Engineer: The target is a haloacid dehalogenase-like hydrolase from Mycosphaerellales, possibly just one domain of it.

Target sequence: MATSEKNVVFDVVGTLVGYEVLNEAIDKRMGDRLRAQGIEPSFMGYTWIEVAEREYTYLSMSGKYVTFAGCFEQLFWRILFKAGIVNARDFASTDDLTYIMEEGYMKLQLRPGAS

Starting nanobody: EVQLLESGGGLVQAGDSLRLSCAASGRTDSIYGIGWFRQAPGKEREFVAAIFWNEIDNYYADSVKGRFTISRDNAKNTVYLQMNSLKPEDTAIYYCAADRKKFPYSVDPAEDYDYWGQGTQVTVSS

The two are predicted to dock like this:
């Protein structure tokens, strides 16, 4: 009950609430490492989705038949690089990515909401 | 090892409908998507439609959007291609193919699909 005003604001913003499961998975798996680099897991999650939506849209408009999940998965390393992590493969592993895809991304698909 | 068997092809008139089936057997727990491809005589095989277990959207070639619908049986062993408003240009051998990748990226390259059916002929006369 003490958080009702904050919860209402989150509900109105929509996008932040829509990514919560993904952000939690990023945080559980990589949160301490990200914060040590000055990166918030929630900002990484938001940026990752936004870039994937843009990439997916551009590829679809160019006549390419690609999946959103594939675009999202392949962008993981680029998002880390753009956040300033020069050696992303030293910072994170495919096991980290697998966890986040299964515990974060896959569970977004159960959420009703606007894309 | 996965086996795919297409059925439902035949000879129809322009404007008719057909439903193709792709029945999967064997290690079906190892596949995460089914695509349909077609090949007309003297032409390269082309992508038609695909459905993936881990995607909300289904995928269609521009030439069939609005006319064809891909769907998956609740039992998850059979995928259907409903083909409405058929045109003579739809005449081809139709193949289904299975993808083992859990999160596939490219939908339309035939080389991304691991298992293939033998094909079923669809002929649309004017």
């Amino acid at each position: 009950m003490a958080t009702s005003e904050k919860n209402v604001v989150f509900d109105v913003v929509g996008t932040l609430v829509g990514y919560e499961v993904l952000n939690e998975a990023i945080d559980k798996r990589m949160g301490d490492r990200l914060r040590a680099q000055g990166i918030e897991p929630s900002f990484m999650g938001y940026t990752w989705i936004e870039v994937a939506e843009r990439e997916y849209t551009y590829l679809s408009m160019s006549g390419k038949y690609v999946t959103f999940a594939g675009c999202f998965e392949q962008l993981f390393w680029r998002i880390l690089f753009k956040a300033g992590i020069v050696n992303a493969r030293d910072f994170a592993s495919t096991d980290d990515l697998t966890y986040i895809m299964e515990e974060g991304y896959m569970k977004l698909q159960l959420r009703p909401g606007a894309s | 090892e996965v086996q795919l068997l297409e059925s439902g092809g035949g000879l129809v008139q322009a404007g008719d409908s057909l439903r193709l089936s792709c029945a999967a057997s064997g290690r079906t727990d190892s596949i995460y998507g089914i695509g349909w491809f077609r090949q007309a005589p003297g032409k390269e095989r082309e992508f038609v439609a695909a459905i993936f277990w881990n995607e909300i959207d289904n995928y269609y070639a521009d030439s069939v959007k609005g006319r064809f619908t891909i769907s998956r049986d609740n039992a998850k062993n059979t995928v259907y291609l409903q083909m409405n408003s058929l045109k003579p240009e739809d005449t081809a051998i139709y193949y289904c193919a299975a993808d083992r990748k859990k999160f596939p990226y490219s939908v339309d390259p035939a080389e991304d699909y691991d298992y293939w059916g033998q094909g079923t002929q669809v002929t649309v006369s004017s």

Analyst: The structures here are computer models, and every effect on binding is predicted from them rather than measured.

Engineer: Numbering each chain sequentially, the first candidate is p.Tyr59Arg + p.Pro104Gly, in the binder's CDR2 and CDR3. What happens?

Analyst: The starting design has no reliable pose, so neither original residue has known contacts. The candidate ranks worse. Its own placement is also uncertain, leaving no structural explanation.

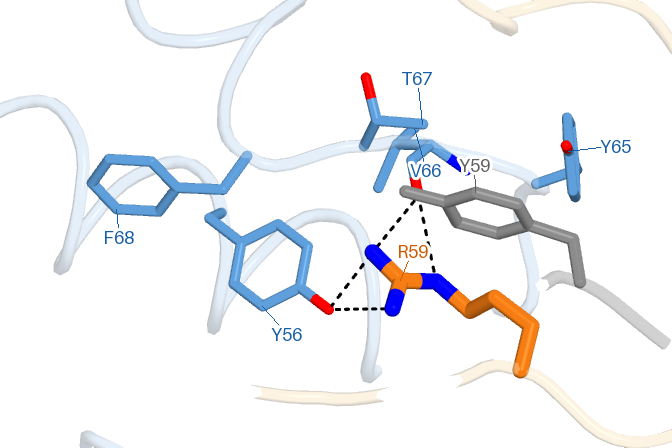
The p.Tyr59Arg site near target Tyr56 and Thr67, with the old side chain gray, the new one orange and target residues blue. Here and below, any dashes link polar atoms that lie close in one sampled model; a bond that most other predictions lack is treated as absent in the text.

Engineer: What about p.Tyr105Trp in CDR3?

Analyst: The binder's Tyr105 likewise has no dependable contacts. The ranking hardly moves with the larger ring, and the pose stays unresolved.

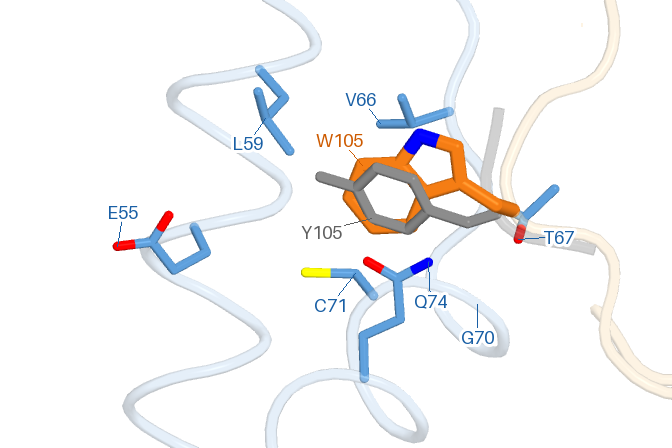
The p.Tyr105Trp site with target Val66, Gly70, Cys71 and Gln74.

Engineer: And p.Tyr105Leu?

Analyst: Replacing that same unplaced tyrosine gives a poorer predicted binder. Leucine is smaller and not aromatic, but without a credible pose I can't say whether that matters.

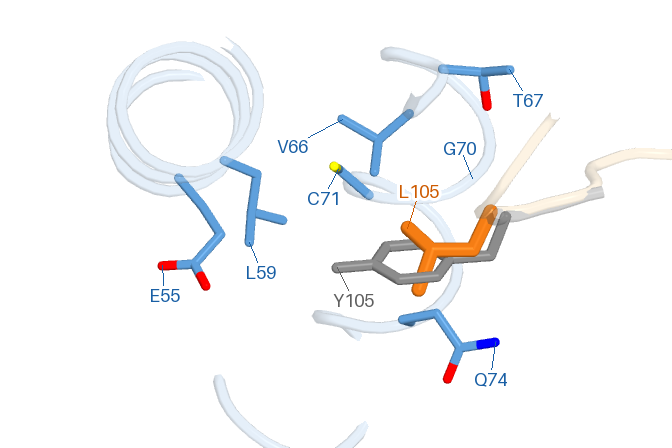
The p.Tyr105Leu site with target Val66, Gly70, Cys71 and Gln74.

Engineer: Next door, what does p.Ser106Val do?

Analyst: The serine's partners are unknown too. The predicted effect is neutral and the placement still doubtful, so the starting design stays.

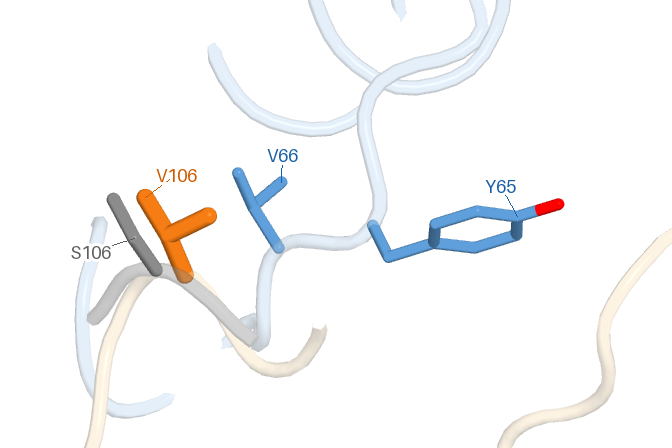
The p.Ser106Val site with target Tyr65 and Val66.

Engineer: How does p.Asn54Tyr in CDR2 fare?

Analyst: Asn54 has no contacts I can trust. This candidate is a better predicted binder and becomes the best design so far. A credible pose appears, with Tyr54 packing against target Met106 and its backbone hydrogen-bonding to target Tyr105. An aromatic ring probably suits the greasy methionine better than a small amide does.

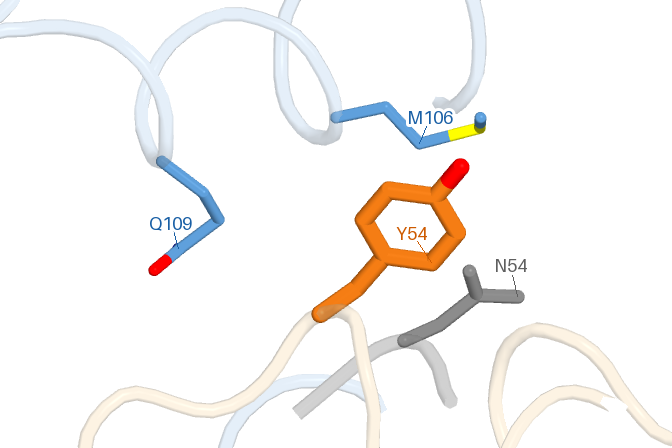
The p.Asn54Tyr site with target Met106 and Gln109.

Engineer: Keeping Tyr54, what about p.Ser106His in CDR3?

Analyst: The binder's Ser106 only grazes target Tyr65 and Val66. The predicted effect is positive, so histidine is carried forward. It too merely brushes those residues, but the binder's framework Phe47 now rests against Tyr65. The benefit may be indirect, through how the nanobody sits.

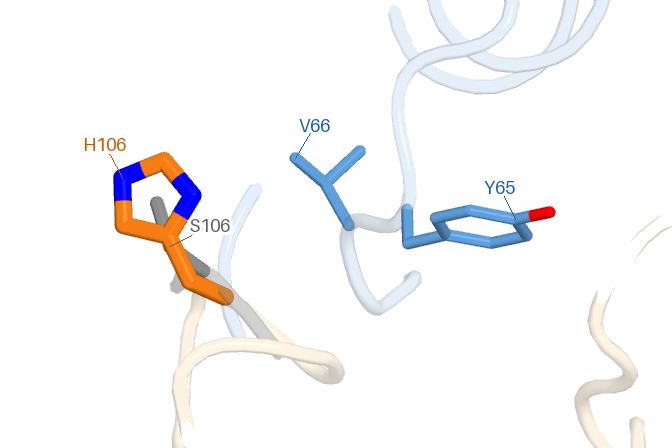
The p.Ser106His site with target Tyr65 and Val66.

Engineer: What follows from p.Asp57Asn in CDR2?

Analyst: Asp57 hydrogen-bonds to target Tyr56. The candidate ranks worse than the best design so far. Asparagine keeps that bond, but the binder's Glu55 loses its bond to target Thr67. Removing the negative charge may subtly shift the loop.

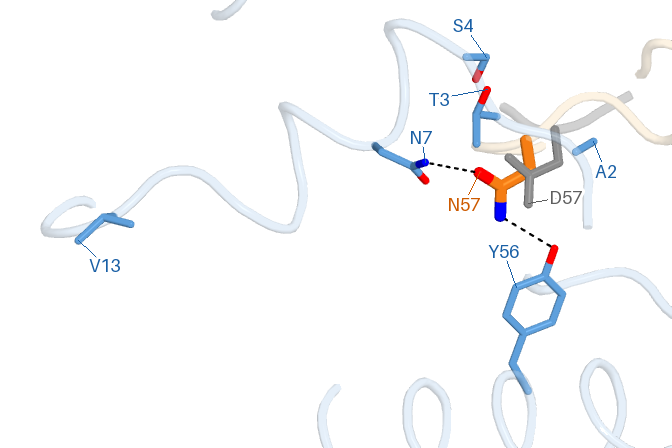
The p.Asp57Asn site with target Asn7, Val13 and Tyr56.

Engineer: And p.Phe52Leu + p.Val107Ile, in CDR2 and CDR3?

Analyst: Phe52 lies against target Thr67, while Val107 pairs backbones with target Tyr65 and touches Tyr65 and Val66. Together the mutations make a far poorer predicted binder. Leu52 still meets Thr67, and Ile107 keeps the backbone bond while trading Val66 for Thr67. The binder's Glu55, however, moves toward target Ala69, losing its contact with Thr67 and its bond to the Phe68 backbone. That displacement could be the cost, though I can't assign it to either mutation.

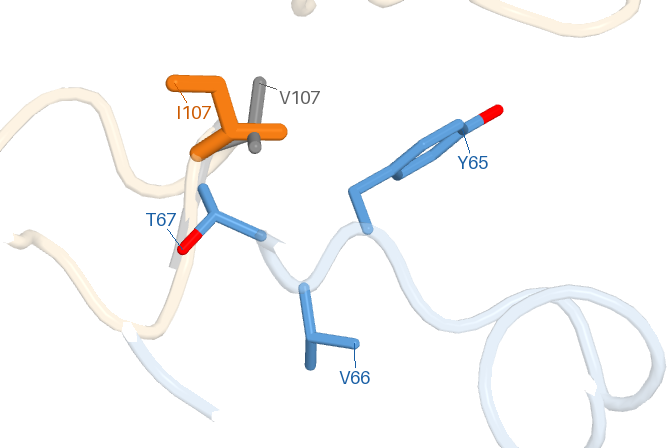
The p.Val107Ile site with target Tyr65, Val66 and Thr67.

Engineer: What about p.Tyr54Phe + p.Asp57Leu, both in CDR2?

Analyst: In the best design so far, Tyr54 rests on target Met106 and Gln109, and Asp57 bonds to target Tyr56. The predicted effect is strongly negative. Phe54 keeps Met106 and makes a backbone bond to Gln109, while Leu57 packs against target Val9 and Tyr56 but has no polar side chain to bond with. The binder's Glu55 again lets go of Thr67 and Phe68. Lost polar contacts probably outweigh the new ones, but the mutations aren't separated.

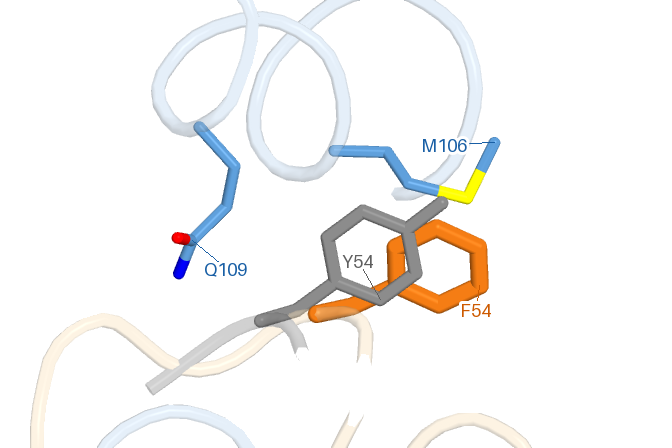
The p.Tyr54Phe site with target Met106 and Gln109.

Engineer: How does p.Pro104Asp in CDR3 do?

Analyst: The backbone of Pro104 hydrogen-bonds to target Thr67. This candidate ranks far worse. That bond survives and some packing is added, but the binder's Glu55 and Asp57 lose their bonds to target Thr67 and Tyr56, respectively. Proline's rigid ring may hold CDR3 in a shape that lets CDR2 seat properly.

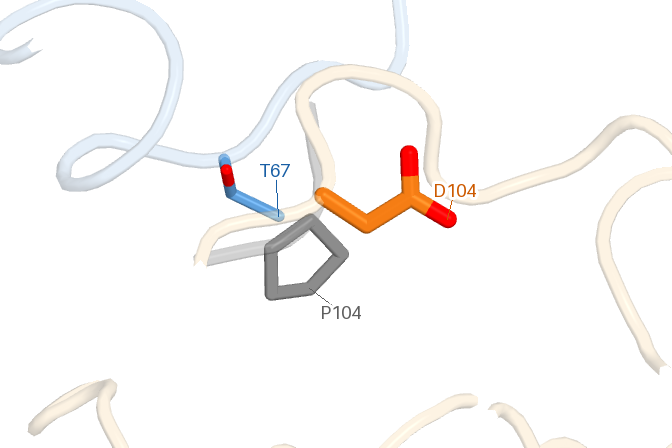
The p.Pro104Asp site with target Thr67.

Engineer: And p.Asp57Asn + p.Pro104Met?

Analyst: The original residues again bond to target Tyr56 and Thr67, respectively. The result is a much poorer predicted binder. Met104 retains the backbone bond, but Asn57 only skims target Asn7 and Tyr56, and the binder's Glu55 loses its bond to Thr67. The drop exceeds that of p.Asp57Asn alone, suggesting that losing proline hurts even with an uncharged replacement.

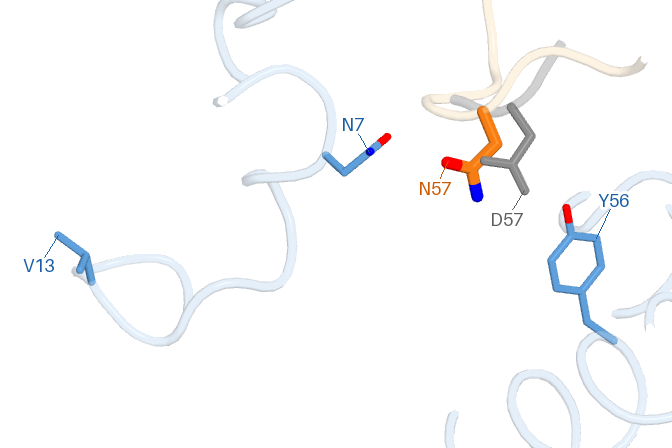
The p.Asp57Asn site with target Asn7, Val13 and Tyr56.

Engineer: What does p.Tyr105Leu do with Tyr54 and His106 in place?

Analyst: The binder's Tyr105 now covers target Val66, Gly70, Cys71 and Gln74, and pairs backbones with Thr67. The ranking is essentially unchanged, so tyrosine stays. Leucine keeps all of this except Gln74, although the binder's Val107 slips off Val66. This largely nonpolar patch apparently doesn't require a ring.

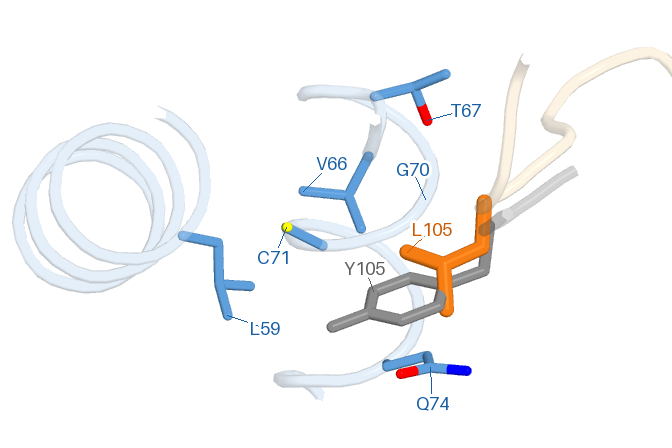
The p.Tyr105Leu site with target Val66, Gly70, Cys71 and Gln74.

Engineer: What about p.Glu55Tyr in CDR2?

Analyst: The binder's Glu55 packs against target Thr67 and Phe68, hydrogen-bonding to Thr67 and the backbones of Phe68 and Ala69. The predicted effect is sharply negative, and no reliable pose remains. A carboxylate suits the exposed backbone NH groups at the start of a helix, a role that bulky, neutral tyrosine probably can't fill.

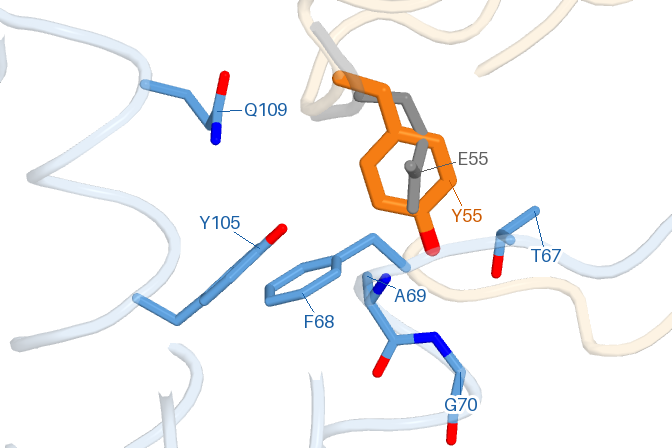
The p.Glu55Tyr variant laid onto the earlier design's pose, with target Thr67, Phe68 and Ala69.

Engineer: How does p.Tyr59Lys + p.Tyr105Met fare?

Analyst: The binder's Tyr59 bonds to target Tyr56 and leans on Tyr56 and Thr67, while its Tyr105 covers the patch from Val66 to Gln74. This is a far better predicted binder, and both mutations enter the best design so far. Lys59 keeps the Tyr56 contacts and adds a hydrogen bond to the Val66 backbone. Met105 keeps Val66, Gly70, Cys71 and the backbone pairing with Thr67.

Elsewhere, the binder's Ile56 gains packing on target Tyr56 and Phe68, and the backbone of its Phe52 bonds to target Arg111. Some contacts go, including Glu55's bond to Thr67, so that bond alone can't explain the earlier setbacks. Slimmer, flexible side chains may let CDR2 settle better, but neither mutation can take the credit alone.

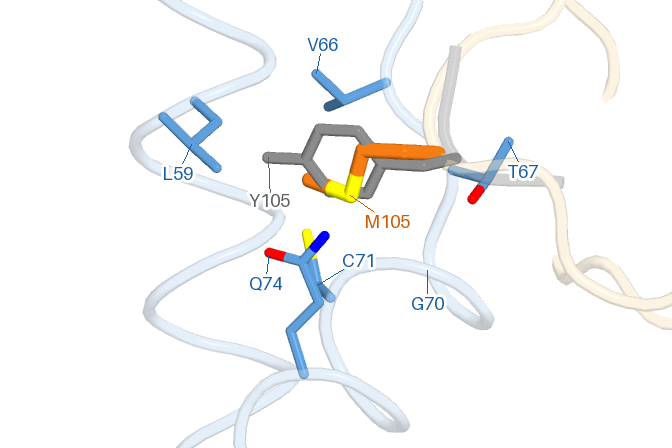
The p.Tyr105Met site with target Val66, Gly70, Cys71 and Gln74.

Engineer: From there, what does p.Met105His do?

Analyst: Met105 sits on target Val66, Gly70 and Cys71, its backbone paired with Thr67. The candidate ranks much worse. Histidine preserves these contacts and even hydrogen-bonds to target Gln74, but the binder's Phe52 and Glu55 lose backbone bonds to target Arg111, and its Ile56 leaves target Tyr56. A rigid, polar ring may suit the patch less well and disturb CDR2.

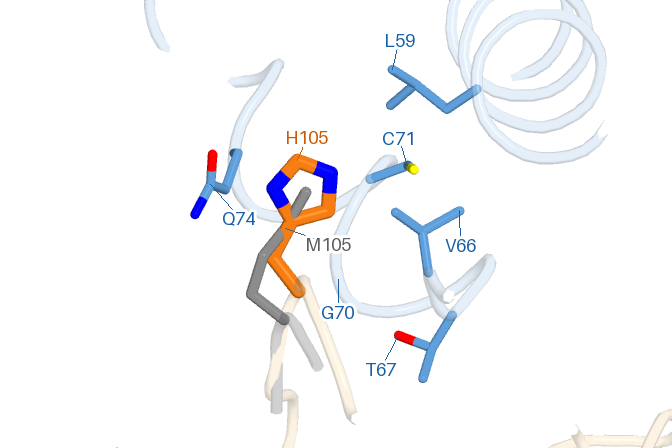
The p.Met105His site with target Val66, Gly70, Cys71 and Gln74.

Engineer: Which design is best overall?

Analyst: The one carrying p.Asn54Tyr + p.Tyr59Lys + p.Tyr105Met + p.Ser106His. It ranks far better than the start and has a confidently predicted interface.

Its sequence is: EVQLLESGGGLVQAGDSLRLSCAASGRTDSIYGIGWFRQAPGKEREFVAAIFWYEIDNKYADSVKGRFTISRDNAKNTVYLQMNSLKPEDTAIYYCAADRKKFPMHVDPAEDYDYWGQGTQVTVSS

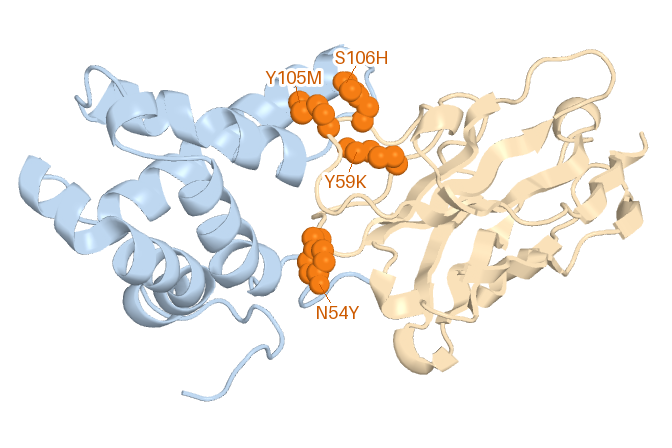
The whole final complex, with the target pale blue, the binder pale orange and side chains that differ from the start as orange spheres.

Engineer: What does this target want from a binder?

Analyst: In CDR2, the predictions favor an aromatic residue at 54 against target Met106, glutamate at 55 facing the Phe68 and Ala69 backbone, and aspartate at 57 bonding to Tyr56. Nonpolar Ile56 packs on target Tyr56, Phe68 and Leu110, while Asn58 and the loop's backbone engage target Arg111.

In CDR3, they favor backbone pairing with target Tyr65 and Thr67, proline at 104, histidine at 106, and flexible, nonpolar methionine at 105 together with CDR2's Lys59. The binder's Lys102 forms a salt bridge with target Glu102, and its Phe103 nestles among target Ala69, Glu73, Met101, Tyr105 and Met106, though neither is varied here.

The predictions argue against replacing the binder's Pro104, neutralizing its Glu55 or Asp57, combining Leu52 with Ile107, or putting histidine at 105. They favor keeping both loops seated over gaining a local contact at the other loop's expense.